# Nanobody substitutions against a cubilin CUB domain

Target, a CUB domain of human cubilin: GNDNIVGTHGKVASPFWPENYPHNSNYQWTVNVNASHVVHGRILEMDIEEIQNCYYDKLRIYDGPSIHARLIGAYCGTQTESFSSTGNSLTFHFYSDSSISGKGFLLEWFAV

Starting nanobody, numbered sequentially like the target: QVQLQESGGGSVQAGGSLKLSCAASGRTDGIRDMGWFRQAPGQDREFVATIFGDGGTGYADSVKGRFTISRDNAKNTGYLQMNSLKPEDTAVYYCAAEVRDEYYGGYYDLYWGQGTQVTVSS

Predicted structure:
Amino acid sequence: GNDNIVGTHGKVASPFWPENYPHNSNYQWTVNVNASHVVHGRILEMDIEEIQNCYYDKLRIYDGPSIHARLIGAYCGTQTESFSSTGNSLTFHFYSDSSISGKGFLLEWFAV
Amino acid sequence: QVQLQESGGGSVQAGGSLKLSCAASGRTDGIRDMGWFRQAPGQDREFVATIFGDGGTGYADSVKGRFTISRDNAKNTGYLQMNSLKPEDTAVYYCAAEVRDEYYGGYYDLYWGQGTQVTVSS
């Protein structure tokens, strides 16, 4: 799935949060804020299957309006992190395979 | 703000088929994803199938090839066609839907139906 988000604040979560995320998830969210602001966010909860340094299930965060932008990081396990864009856009990409799943993730974001 | 009502459950012999329906009512314009979960006695609720807002689908390994999820957006109704049923498919089946949250951009609230019993006898 694909979500294009415009606003000043919000949350993003794995599909069916707080239930375990479904197998074969492939979801992108792009947050766009006012051109004079950046996007700041933090991962509030994470329980994503951690195998081989997040090779299978992961949340990726990109500094820009698509997955072609600079990768800020890839996250799984129980990580909680803060992150910021350098421009007015940030992209999240959640991927899961057909194996064991967890609760997923919940994050919040703000225009700052 | 969204209500989900399952139907189509019942008893069937192993190898048989059933079709579950999930009718959504209320503020249905915000529904993105629909899915089916199941819970057998003494077990945790488990994922069965999802149909995403873009039409993509996902299945648990245990039902892949036997179950087919679909939806009719005009009727705000999701479906689960269950073929080649096995006794281990016996469970209460729950419909779930994600509905756009009006306060948090990017967030979806999870709603559940009351469940419908499926019993597969050997």

All structures and outcomes here are computed predictions, with no binding measured.

## Y107V

Y107, in the binder's CDR3, shares a backbone hydrogen bond with target K11 and lies against K11, A13 and L106. With valine, the design ranks lower than the starting baseline. V107 touches only K11, and binder G105 loses its backbone bonds to target H9 and K11. Valine is probably too short to hold the loop against these strands.

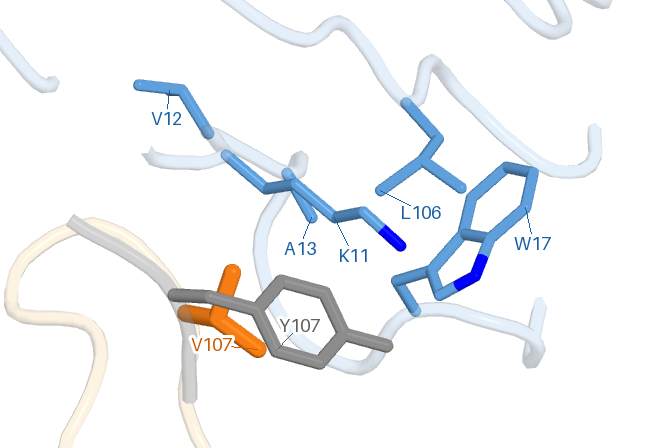
Y107V near target K11, A13 and L106, with the old side chain gray, the new one orange and target residues blue. Throughout, dashed lines are the polar contacts of just the one model drawn; some don't hold up in repeat predictions, and the text doesn't count them.

## L110G

CDR3 residue L110 rests against target F16 and E19. Removing its side chain leaves the ranking about level. G110 has no stable contact, but other binder residues also cover F16 and E19, which may make the leucine dispensable.

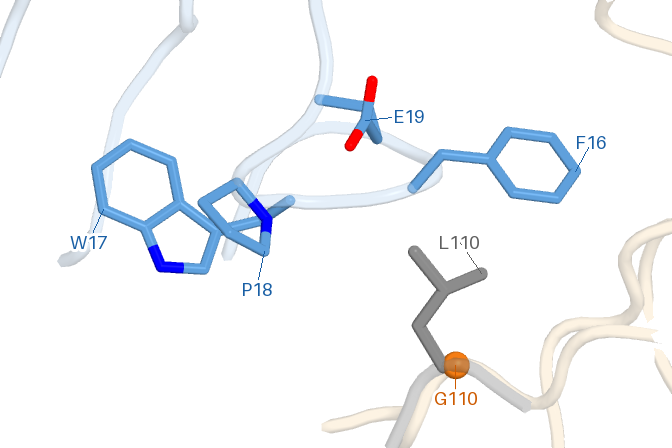
L110G beside target F16 and E19.

## G105A

The backbone of CDR3 residue G105 hydrogen-bonds to target H9, K11 and W109. With alanine, the modelled interaction gets stronger, and this design becomes the baseline. A105 gives up the H9 bond, keeps the others and adds packing against W109. A methyl group meeting the indole ring is the likely benefit.

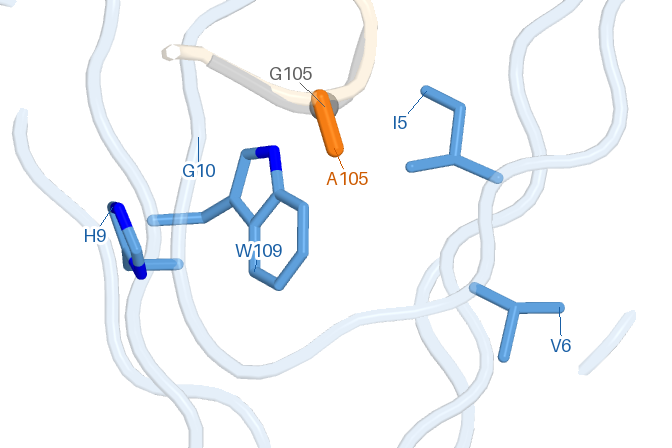
G105A near target H9, G10 and W109.

## D54P

In CDR2, D54 touches target G1 and hydrogen-bonds to its backbone. Proline makes little difference to the ranking and is not kept. P54 lacks the bond but touches G1 and target Y27, apparently an even trade.

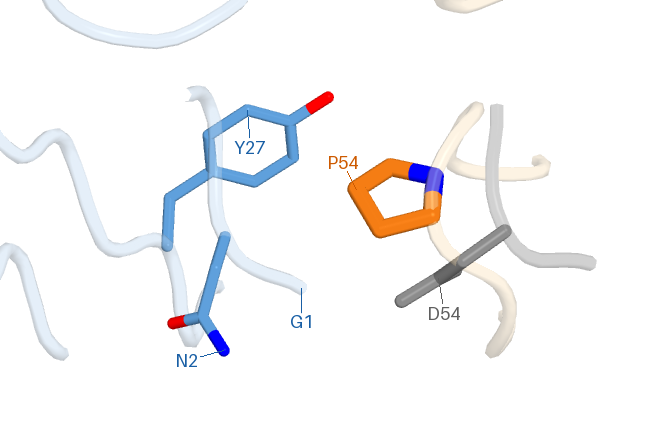
D54P with target G1, N2 and Y27.

## F52M

F52, also in CDR2, contacts target P15, P22, S25 and Y27. The methionine design ranks higher and takes over as the baseline. M52 touches just G1 and Y27, and binder Y103 gains a backbone bond to target H9, while binder R32 loses its hold on Y27. A flexible side chain may fit more easily, though the contacts do not clearly explain the gain.

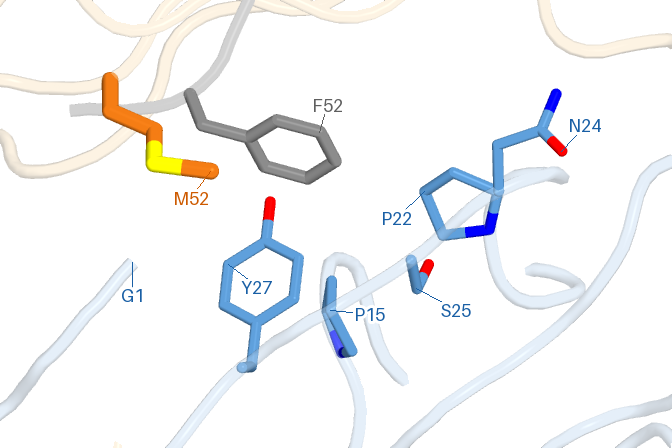
F52M among target G1, P15, P22, S25 and Y27.

## G58N

CDR2 residue G58 has no lasting contact with the target. With asparagine the ranking holds steady, so the baseline stays. N58 touches target N24 and hydrogen-bonds to the backbone of H23 and N24. These bonds may only repay the cost of taking polar groups out of water.

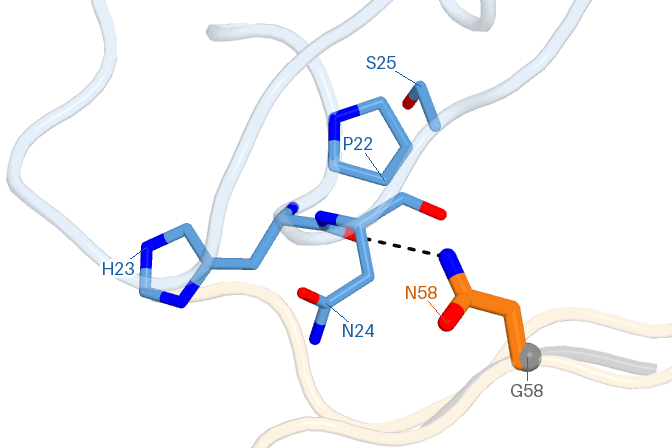
G58N beside target H23 and N24.

## G106T

G106 in CDR3 grazes target D3, I5, K11 and V12. Threonine weakens the modelled interaction. T106 hydrogen-bonds to target W109 and the K11 backbone, but binder A105 loses its own bond to W109, and the salt bridge from binder R32 to target D3 disappears. A side chain here probably pushes the loop out of place.

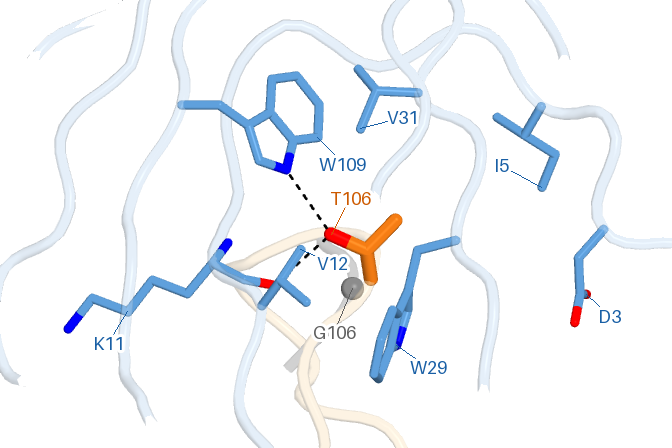
G106T near target D3, I5, K11, V12 and W109.

## Y107L + Y108I

In the baseline, binder Y107 bonds to the target's K11 backbone and contacts K11, A13, W17 and L106, while binder Y108 hydrogen-bonds to target D3. This design ranks far lower. L107 retains only the K11 contacts, and I108 makes no steady ones. Lost aromatic packing and the lost polar bond could both contribute.

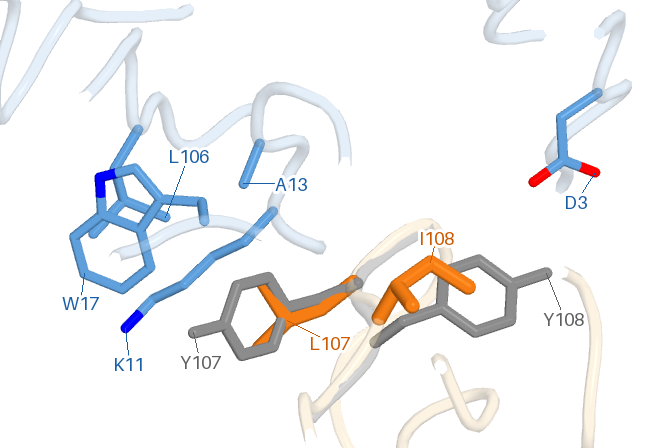
Y107L + Y108I with target D3, K11, A13, W17 and L106.

## Y59F

CDR2 residue Y59 only brushes target N24. The phenylalanine design ranks about the same and is set aside. F59 is equally peripheral, suggesting that the hydroxyl does little at the interface.

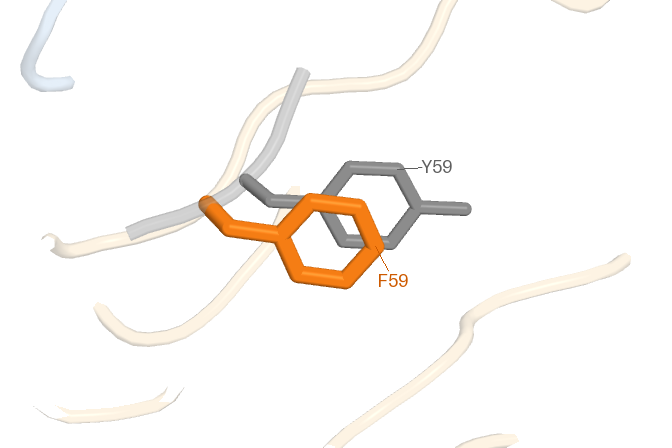
Y59F, with no target residue near enough to draw.

## G35T + Y104R

G35 in CDR1 lightly touches target F16, and Y104 in CDR3 lies against target G10 and K11. The pair ranks far below the baseline. The complex cannot be modelled with confidence, so the new contacts are unknown. Threonine might crowd F16, or arginine might be repelled by K11, but the two effects cannot be separated.

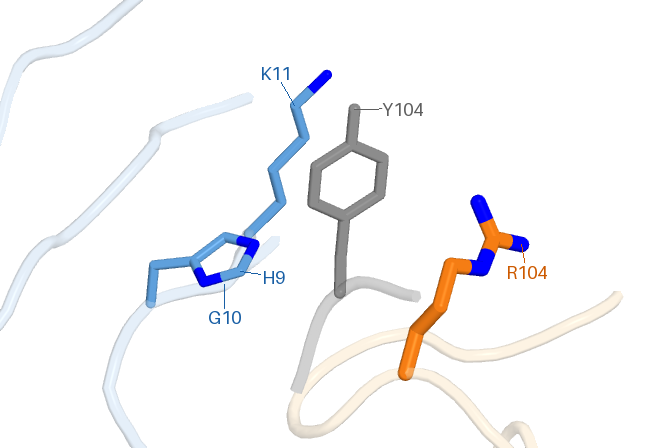
The Y104R substitution of this pair, near target H9, G10 and K11.

## A105E

Binder A105 sits against target W109 and bonds through its backbone to K11 and W109. Glutamate leaves the modelled interaction essentially unchanged and is not adopted. E105 preserves those contacts, perhaps because the base of its side chain can stand in for the methyl group.

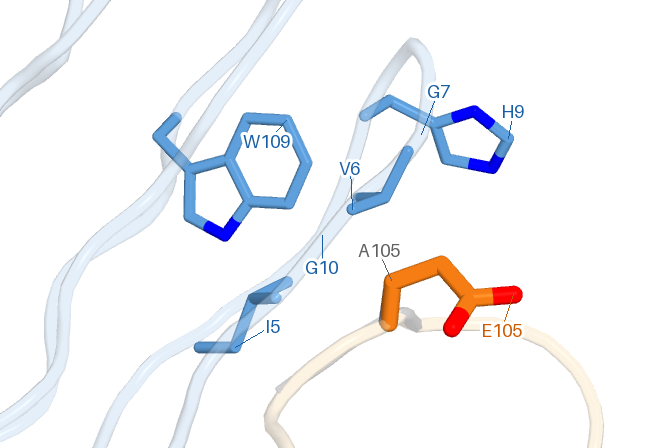
A105E near target H9, G10 and W109.

## Y104N

Binder Y104 covers target G10 and K11. With asparagine, the design ranks alongside the baseline, which is retained. N104 touches the same residues, so an aromatic ring seems unnecessary here.

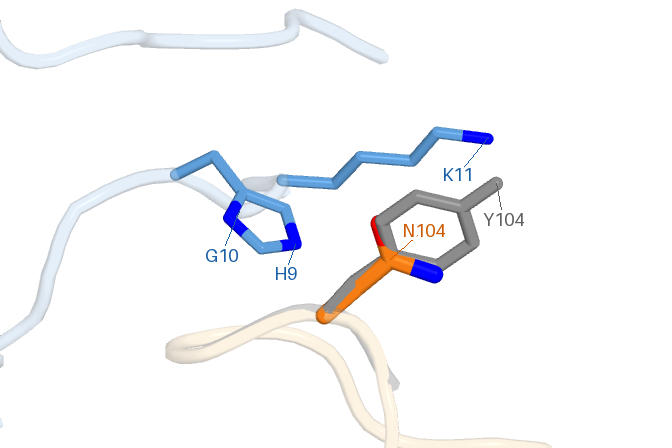
Y104N beside target H9, G10 and K11.

## Y107S

Binder Y107 spans target K11, A13, W17 and L106. Serine makes the modelled interaction much weaker. S107 hardly reaches K11 and loses the backbone bond to it, while binder A105 loses its bond to target W109. The ring likely anchors this stretch of CDR3.

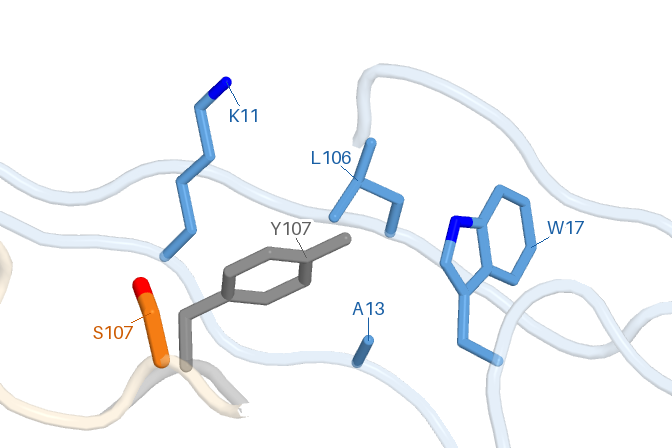
Y107S with target K11, A13, W17 and L106.

## G58N + Y108K

Binder G58 makes no stable contact, and binder Y108 hydrogen-bonds to target D3. Together the substitutions rank higher, and both enter the baseline. N58 again bonds to the backbone of target H23 and N24, and K108 forms a salt bridge with D3. Since G58N alone was neutral, the gain probably comes from the new charge pair, either alone or together with N58.

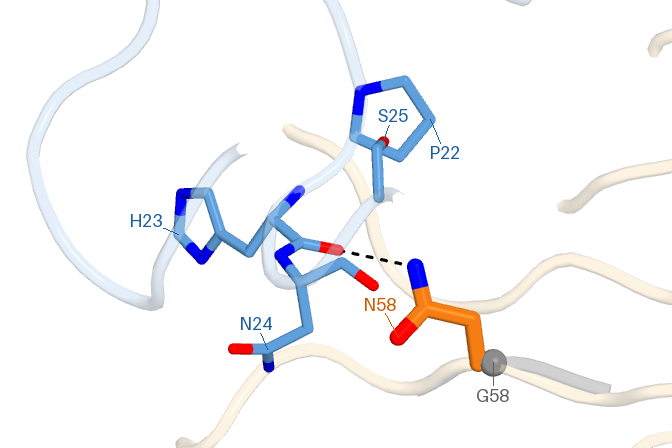
The G58N substitution of this pair, beside target H23 and N24.

## G106A

Binder G106 lies close to target D3, I5, K11 and V12, with only faint contact. The alanine design ranks far lower. A106 meets I5, but the bond from binder A105 to target W109 breaks, as it did with threonine. The loop seems to need glycine's small size or backbone freedom.

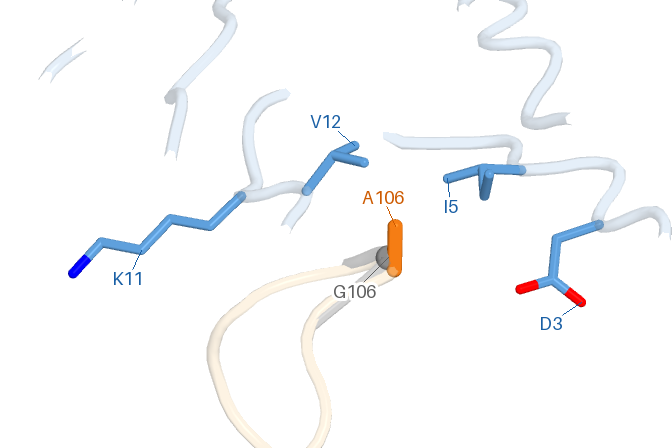
G106A among target D3, I5, K11 and V12.

## Y107S with N58 and K108 present

Binder Y107 still contacts target K11, A13, W17 and L106 in this baseline. Serine again ranks far lower. This time S107 keeps the backbone bond to K11, yet the packing and the bond from binder A105 to target W109 are gone. Backbone pairing alone apparently cannot replace the ring.

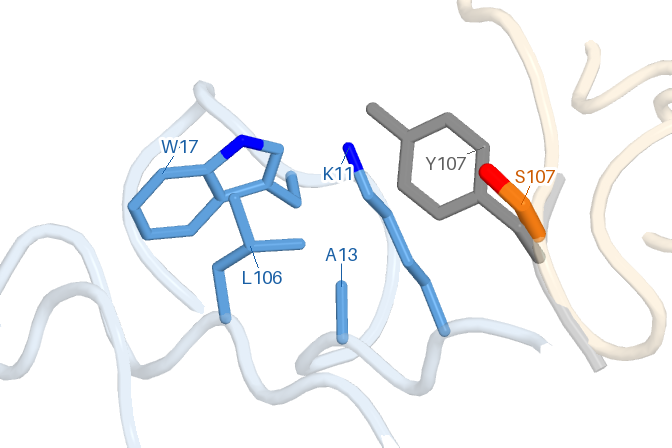
Y107S on the newer baseline, with target K11, A13, W17 and L106.

## D33E

In CDR1, D33 touches target F16 and hydrogen-bonds to target Y27. Glutamate has little effect on the ranking and is not carried forward. E33 keeps both interactions and also lies against Y27, so either acid appears to fit.

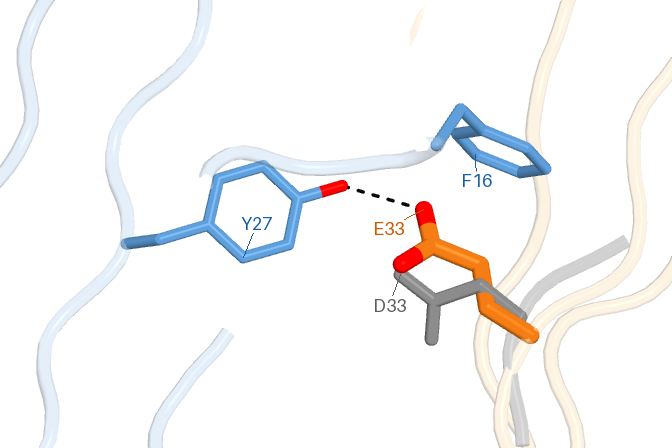
D33E beside target F16 and Y27.

## The final design

The best design carries F52M + G58N + G105A + Y108K. It ranks far above the starting nanobody, and its interface is predicted with confidence.

Final sequence: QVQLQESGGGSVQAGGSLKLSCAASGRTDGIRDMGWFRQAPGQDREFVATIMGDGGTNYADSVKGRFTISRDNAKNTGYLQMNSLKPEDTAVYYCAAEVRDEYYAGYKDLYWGQGTQVTVSS

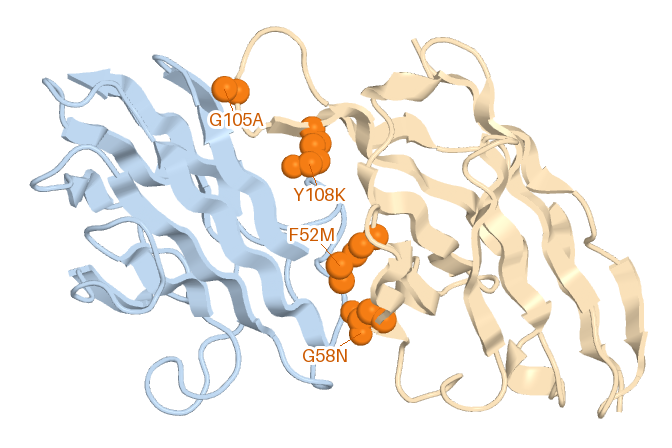
The final complex, with the target pale blue, the binder pale orange and side chains that differ from the start as orange spheres.

## What this target wants

The predictions favor a CDR3 whose backbone pairs with the target strand at K11. Binder position 107 does best with tyrosine, whose ring reaches target A13, W17 and L106. Position 106 favors glycine, and 105 favors a side chain that meets target W109, with alanine sufficient and glutamate tolerated. Lysine at 108 complements target D3, though it was only tried alongside N58.

A second patch centers on target F16 and E19. Binder F37, T50, A96 and E98 surround F16, and R45 forms a salt bridge with E19, but none of these was varied. Near target Y27, methionine is preferred to phenylalanine at binder position 52, and either acid serves at 33. Binder positions 54, 59, 104 and 110 tolerate the single substitutions tried.

The predictions argue against smaller, nonaromatic residues at 107, added side chains at 106, and the G35T + Y104R combination. New hydrogen bonds appear to be of little use when they displace the CDR3 contacts with target K11 and W109.